# Designing a nanobody against UPF0102 protein COS81_04430

The binder covers two neighbouring parts of the bacterial UPF0102 protein COS81_04430: a partly helical stretch mixing glutamates, lysines and hydrophobic residues, and a strand and loop near the C-terminus. All structures here, and all reported gains, losses and ties, are computational estimates rather than measurements.

Target: MQEDIMNRKVLGALGEEKAKHYFQKKGYTVVSQNYQLHHGEIDLIVRAKKQLIFVEVKTRVSGQFGLPEESITYKKAKSLMRSVKYYLSRGNFEGFSWQIDLVAINLDEQGKAERFEHFENIIGA

Starting nanobody (VHH): QVQLVESGGGLVQAEGSLRLSCLVSGDSSRYAWMGWYRQAPGKQREFVARIFQFGKPSYADSVRGRFTISKDNSKKTLYLQMGSLQPEDTAVYYCRLRSDSGYWGQGTQVTVSS

A model of the two together, with the target as the first chain:
């Protein structure tokens, strides 16, 4: 119970670091991690030129309980869009394109990725 | 409430093709993703293909390159075009829609003979 909560927190942080590294290797700069809002957060924000990508990161160790991306509900999708729109309203992003992506990661017991999948543009305006 | 009704299953020879349809009734605009799953006798239900509302399709490795998922919003229908079918594709195929809860269809049988 407490071990399960701590394992999820550690696994989430590891997944977010793997997602960050993945985007850095693709030439993106990290703009923000764990951008906090009263009704949610944005796990990762990356940028290349005038393109922003808002990234939701889902990580699991025991893939037997379904794939990580299956946990994305309509409510979660709507909440994430609201958070992204708030972020965009707080800055000067004239001329920028943006999208919301998902990174789904399954880790083995040693924290090594046995599956890493990038889903582009999962939520529409 | 959402209801899903699959159709298009049947018996087909190996290397053949089938097109499955999933008619969505009710409020089909409030979803995160739709997909296809399958369950062969004695096996657990497994993922086949998924499409997020505006995202690109994704596929299980076992069907990549042979199956194509698509949707027609005007007909409220999700499709699975299955090509190069093999006996190991024999299963009951289920449509799934993920809103805040998950909805499953009743399934349609696909049987691939050698």
């Amino acid at each position: 119970m407490q071990e399960d909560i701590m394992n999820r927190k550690v696994l989430g942080a590891l997944g977010e670091e793997k997602a960050k590294h993945y985007f850095q290797k693709k030439g993106y700069t990290v703009v923000s991690q764990n951008y906090q809002l009263h009704h949610g957060e944005i796990d990762l924000i990356v940028r290349a030129k005038k393109q922003l990508i808002f990234v939701e990161v889902k990580t699991r160790v025991s893939g037997q309980f379904g794939l990580p991306e299956e946990s994305i509900t309509y409510k979660k999708a709507k909440s994430l869009m609201r958070s992204v729109k708030y972020y965009l309203s707080r800055g000067n992003f004239e001329g920028f394109s943006w999208q919301i992506d998902l990174v789904a990661i399954n880790l083995d017991e040693q924290g090594k990725a046995e599956r890493f999948e990038h889903f582009e543009n999962i939520i529409g305006a | 409430q959402v209801q899903l009704v699959e159709s298009g299953g049947g018996l087909v020879q190996a290397e053949g093709s089938l097109r499955l349809s999933c008619l969505v009734s009710g409020d089909s605009s409030r979803y995160a993703w739709m997909g296809w799953y399958r369950q062969a006798p004695g096996k657990q239900r497994e993922f086949v293909a998924r499409i997020f509302q505006f995202g690109k399709p994704s596929y299980a490795d076992s069907v990549r390159g042979r199956f194509t998922i698509s949707k027609d919003n005007s007909k409220k229908t999700l499709y699975l075009q299955m090509g190069s079918l093999q006996p190991e594709d024999t299963a009951v195929y289920y449509c799934r829609l993920r809103s805040d809860s998950g909805y499953w269809g009743q399934g349609t049988q696909v049987t691939v003979s050698s």

Numbering is sequential along each chain, with no antibody scheme applied.

In the starting model, the binder's R50 and R96 form salt bridges with target E70, and R50 also pairs with E69. CDR1 lies against target E70 and I72 to Y74, CDR2 covers F119, I122 and G124, and CDR3 follows T73 to K75. Each design below is made from, and compared with, the best so far, called the working design.

## 1. G102S

With G102S applied, predicted binding to the target is enhanced. Neither glycine nor serine at this CDR3 position makes steady contact with the target, and the binder's D100 stops packing against target K75. The contacts don't explain the gain, though serine may make the loop less floppy. G102S is carried forward.

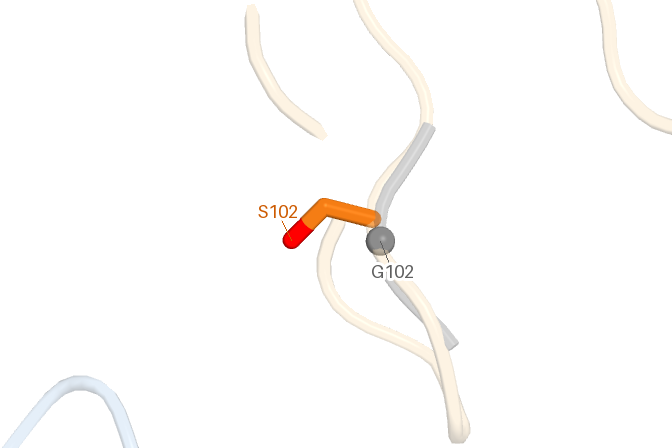
G102S, with the old side chain gray and the new one orange; target residues are blue in close-ups, but none is near enough to draw here. Here and below, any dashes link polar atoms that lie close in one sampled model; the text counts only contacts that most of the models share.

## 2. S58N

Modelling S58N suggests essentially unchanged binding. This CDR2 serine rests against target F119, and asparagine does the same. The spot seems to accept a somewhat larger neutral, polar side chain without rewarding it. The working design keeps S58.

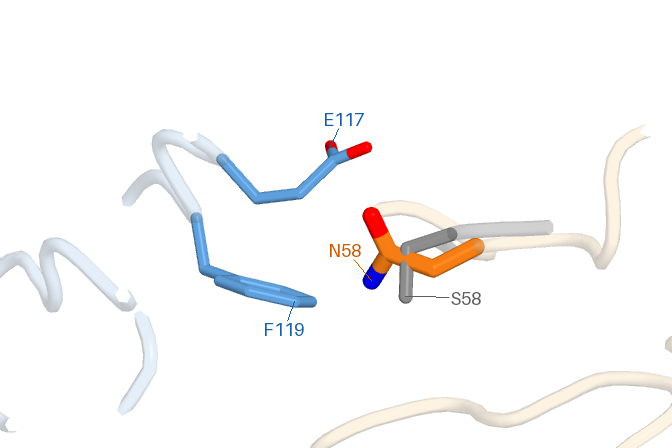
S58N with target E117 and F119.

## 3. S58E

When it comes to S58E, predicted binding gets much worse. Glutamate still lies against target F119, but it brings a negative charge close to target E117. Since neutral asparagine is tolerated, repulsion is the likely cause. The change is dropped.

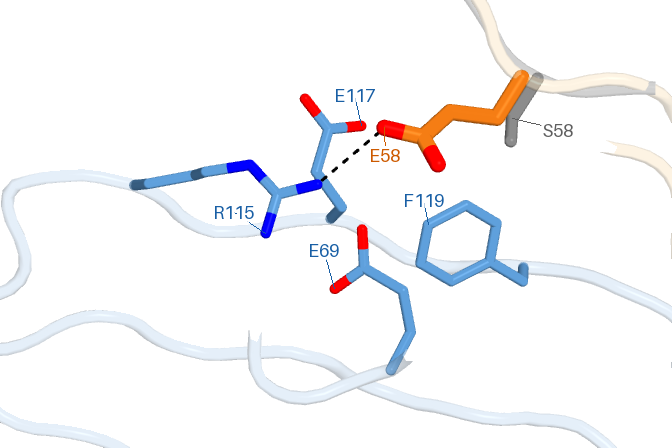
S58E with target E69, R115, E117 and F119.

## 4. W33F

With W33F in place, the binder is predicted to underperform the working design. The CDR1 tryptophan packs against target E70 and hydrogen bonds to the backbone of I72. Phenylalanine keeps the packing but has no ring NH to donate that bond.

Elsewhere, binder R50 gains packing against E70, while R98 loses it against target T73. The missing hydrogen bond plausibly contributes to the loss in this setting, and W33 stays.

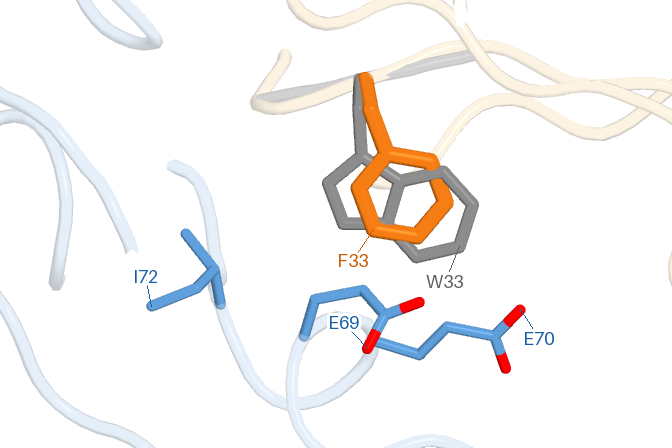
W33F with target E69, E70 and I72.

## 5. K56R

The K56R variant is expected to engage the target about as strongly as the working design. In these models, lysine and arginine at this CDR2 position both only graze target E120. Swapping one positive side chain for another at such a marginal contact apparently matters little. The change is not kept.

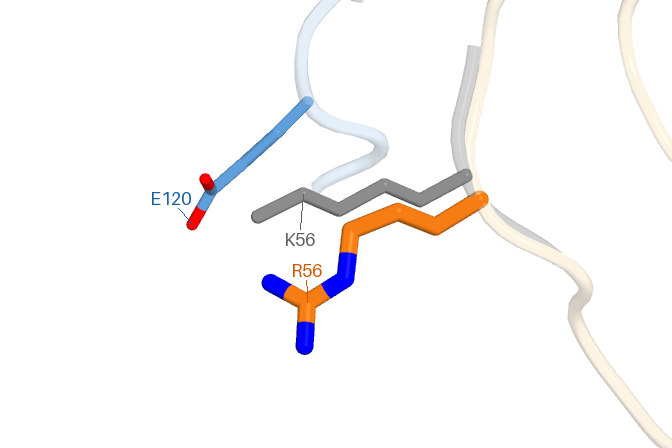
K56R with target E120.

## 6. R30P, G55N and Y59R

Set against the working design, the variant with R30P, G55N and Y59R is far inferior in predicted binding. Beforehand, R30 in CDR1 lies against target Y74, near the like-charged K78. In CDR2, G55 brushes target E120 and N121, while Y59 has no lasting contact.

The variant cannot be placed reliably on the target, so there are no new contacts to read. Proline could distort CDR1, or losing glycine could strain CDR2, but the effects can't be separated. All three changes are discarded.

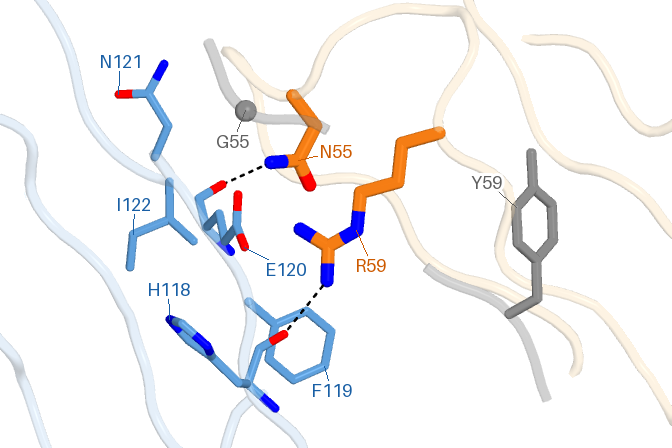
G55N and Y59R with target H118, F119, E120, N121 and I122.

## 7. F52L

With F52L applied, modelled binding is sharply reduced. The CDR2 phenylalanine sits in a hydrophobic patch formed by target I72, L102, F119 and I122. With leucine, no trustworthy binding pose emerges. Being hydrophobic is apparently not enough here, and the patch probably needs the ring's reach and flat shape. F52 stays.

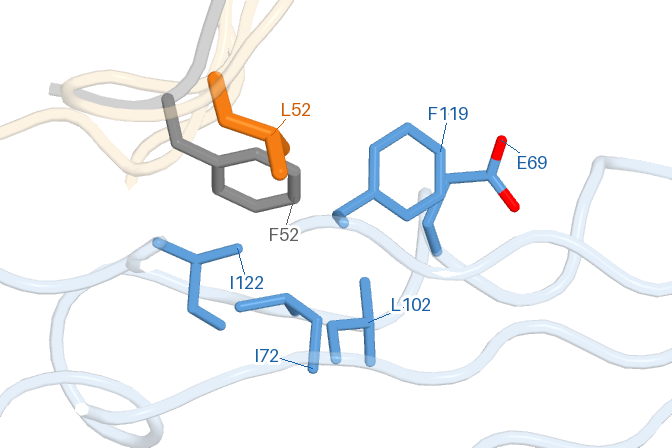
F52L with target E69, I72, L102, F119 and I122.

## 8. R98K

Modelling R98K suggests binding at about the same level. The CDR3 arginine hydrogen bonds to the backbone of target E70 and lies against T73, whereas lysine only skims E70, I72 and T73. Those particular arginine contacts seem dispensable when another long, positive side chain takes its place. The working design retains R98.

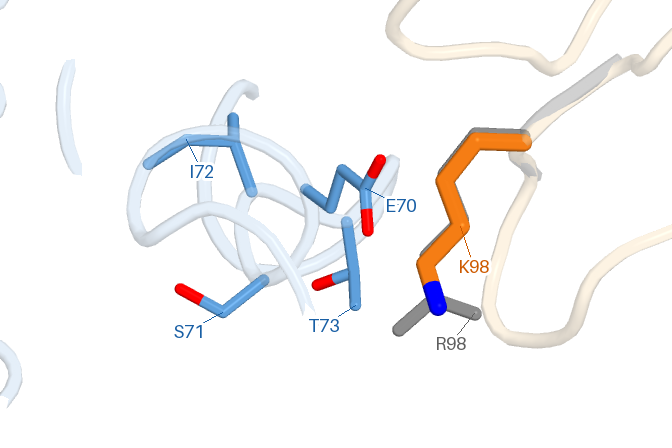
R98K with target E70, S71, I72 and T73.

## 9. F54W, G55N and R96K

As for F54W, G55N and R96K together, predicted binding gets far worse. In CDR2, phenylalanine 54 contacts target I123 and G124, but tryptophan keeps only G124. N55 packs against target I122, where glycine merely brushed E120 and N121. In CDR3, lysine fails to keep R96's salt bridge with target E70.

Binder D100 gains a hydrogen bond to the backbone of target Y74. The broken salt bridge is a reasonable suspect, but this design doesn't isolate it. None of the changes is kept.

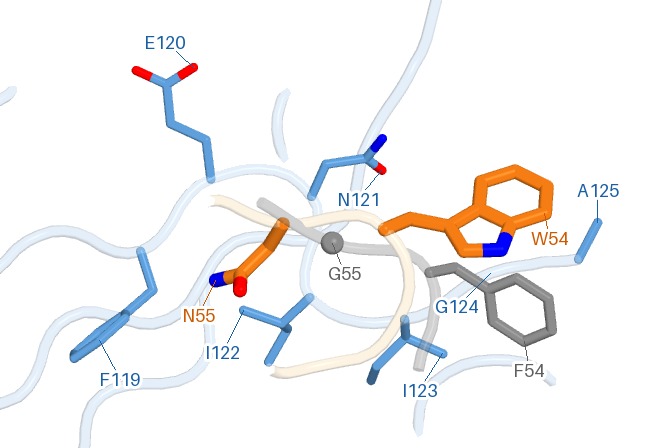
F54W and G55N with the target segment from F119 to A125.

## 10. R98Y

With R98Y in place, the binder is predicted to fall far short of the working design. Tyrosine preserves the hydrogen bond to target E70's backbone and the packing against T73, and adds I72. Binder F52 also picks up target E69, and D100 gains contacts with Y74 and K75.

These contacts don't account for the loss. Given that lysine is tolerated, the position may need positive charge near the target's glutamates, or flexibility that a ring lacks. R98 stays.

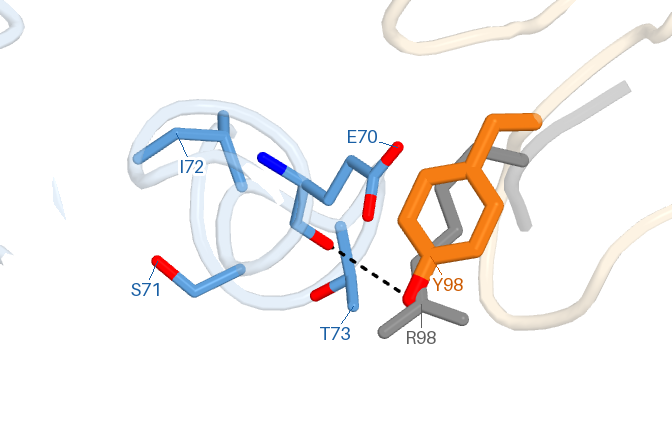
R98Y with target E70, S71, I72 and T73.

## 11. S29M

The S29M variant is expected to engage the target less strongly than the working design. Serine and methionine at this CDR1 position both make only glancing contact with target Y74, so the contacts offer no explanation. A longer hydrophobic side chain may simply be left exposed. The change is dropped.

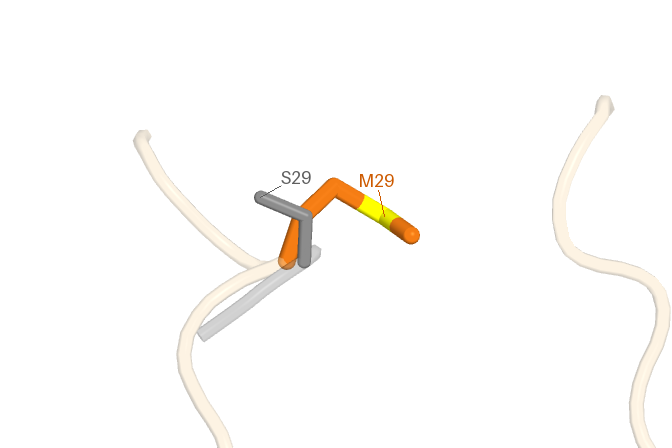
S29M, with no target residue near enough to draw.

## 12. W33F, K56R and S58N

Compared with the working design, the combination of W33F, K56R and S58N is superior in predicted binding. F33 again lacks tryptophan's hydrogen bond, but now packs against target I72 as well as E70. R56 loses lysine's faint contact with target E120, and N58 keeps serine's contact with F119.

Binder R98 and D100 gain hydrogen bonds to the backbones of target I72 and Y74, respectively. Meanwhile, F52 stops packing against I72, and R98 against T73.

Taken singly, W33F lowers predicted binding and the other two are neutral, so the gain appears to depend on combining changes. A small resettling of the interface may compensate for the tryptophan's bond. All three are carried forward.

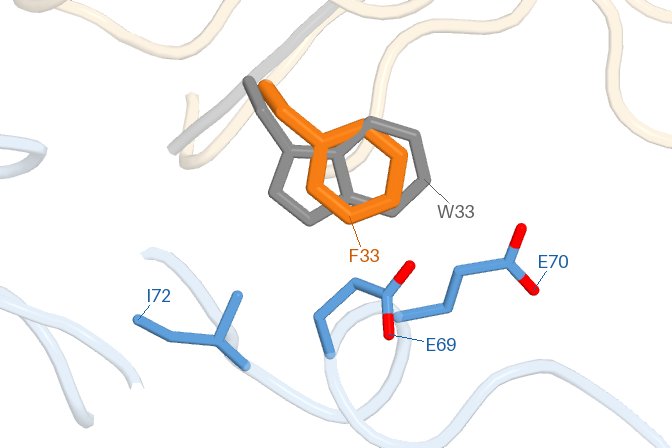
W33F with target E69, E70 and I72.

## 13. R96N

With R96N applied, predicted binding is greatly reduced. Asparagine is short and neutral, and makes no steady target contact in place of the salt bridge with E70. Binder F33 also loses its packing against target I72.

Lysine misses this bridge too in design 9, which suggests that arginine's reach and geometry matter along with its charge. R96 stays.

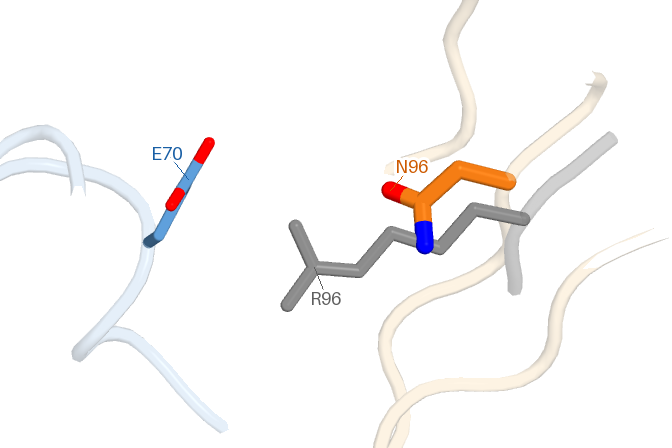
R96N with target E70.

## 14. F52K

Modelling F52K suggests far poorer binding. In the current working design the phenylalanine rests against target F119 and I122, and the lysine variant has no dependable pose. Putting a charge into this hydrophobic patch is probably costly. Like leucine, lysine also lacks the ring that seems to fit here. The change is discarded.

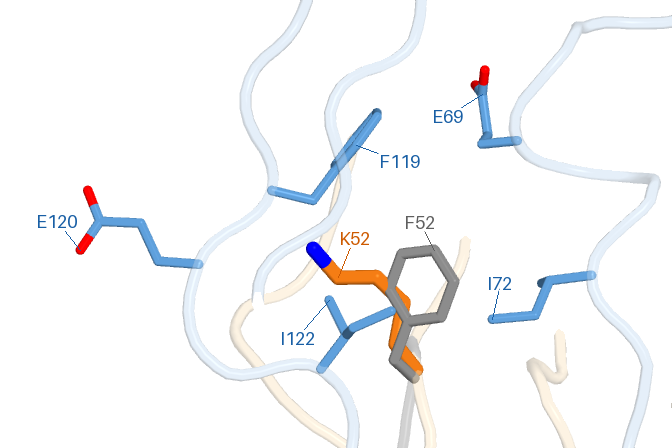
F52K laid onto the earlier design's pose, with target E69, I72, F119, E120 and I122.

## 15. F54L

When it comes to F54L, predicted binding gets better. Phenylalanine contacts target I122 and G124, while leucine lies along N121 to G124 and forms a backbone-to-backbone hydrogen bond with I122.

The neighbouring binder residue Q53 gains its own backbone bond to I122 and packs against I123, and F52 picks up target E69. The smaller side chain plausibly lets CDR2 settle close enough to pair with the target's backbone. That fits the reduced contact of the bulkier tryptophan in design 9. F54L joins the working design.

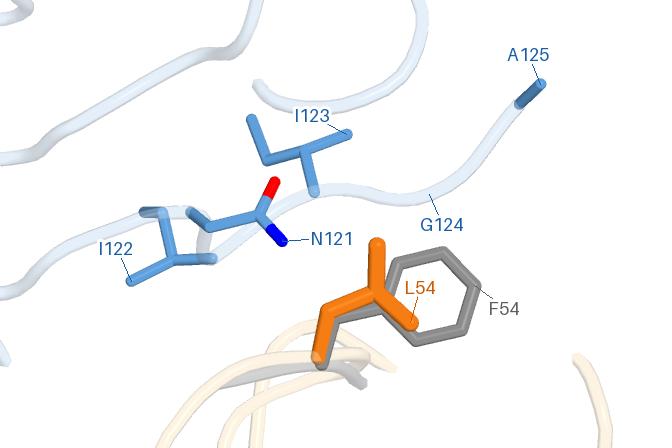
F54L with target N121, I122, I123, G124 and A125.

## 16. R50F, L54Q and R96K

With R50F, L54Q and R96K in place, the binder is predicted to underperform the working design by a wide margin. No convincing pose is found.

The changes replace R50 in CDR2, which bridges to target E69 and E70, and R96, which also bridges to E70. They also put a polar side chain where L54 lies along target N121 to G124. Disturbing both arginines is likely damaging, but no single change can be blamed. None is kept.

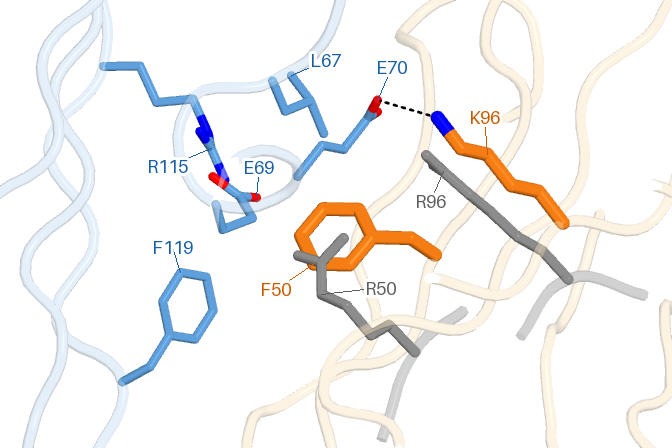
R50F and R96K with target L67, E69, E70, R115 and F119.

## 17. S99I

The S99I variant is expected to engage the target much less strongly than the working design. Both serine and isoleucine at this CDR3 position form a backbone-to-backbone hydrogen bond with target Y74, and binder R30 is no longer close to the like-charged target K78. Neither observation explains the loss. A bulky, branched side chain may suit this loop poorly, and S99 stays.

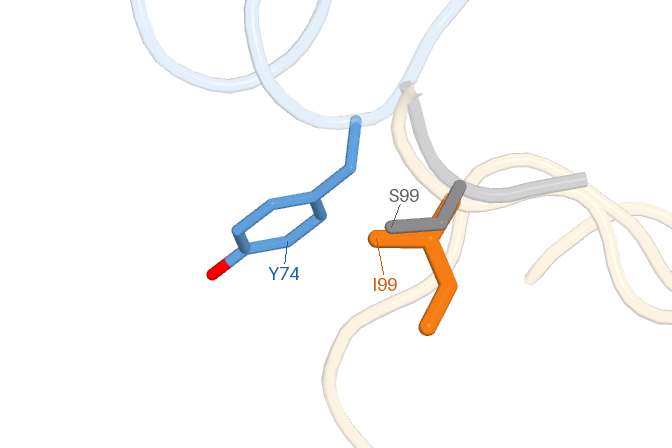
S99I with target Y74.

## The final design

The best overall is design 15, carrying W33F, F54L, K56R, S58N and G102S. Its predicted binding is far better than that of the starting nanobody, and its interface is modelled with confidence.

Final sequence: QVQLVESGGGLVQAEGSLRLSCLVSGDSSRYAFMGWYRQAPGKQREFVARIFQLGRPNYADSVRGRFTISKDNSKKTLYLQMGSLQPEDTAVYYCRLRSDSSYWGQGTQVTVSS

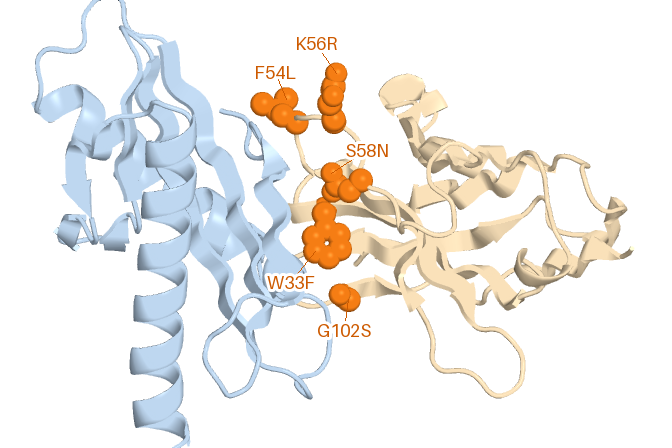
The final complex, with the target pale blue, the binder pale orange and side chains that differ from the start as orange spheres.

## What this target wants from a binder

The predictions favor arginines facing target E69 and E70. Binder R96 has the most direct support, while R50 is only changed alongside other residues. Framework Y37 hydrogen bonds to E70 and F47 rests against target L67, though neither is varied.

At the target's C-terminal patch, the models prefer phenylalanine at binder position 52, against F119 and I122. They favor the smaller leucine at 54, with binder residues 53 to 55 pairing with the backbone of target N121 and I122. Both designs with G55N fare badly, but each includes other changes.

Along target E70 to K75, the predictions favor a flexible, positive side chain at binder position 98 and serine over isoleucine at 99. Position 33 works with an aromatic ring, with phenylalanine favored only in combination with R56 and N58. Position 58 accepts small neutral, polar residues, 56 takes lysine or arginine, and serine beats glycine at 102 without steady target contact.

The computed results argue against negative charge near target E117, leucine or lysine at binder position 52, and giving up the R96 salt bridge. They also disfavor M29, Y98 and I99 in the binder, even though each preserves or extends the contacts at its position.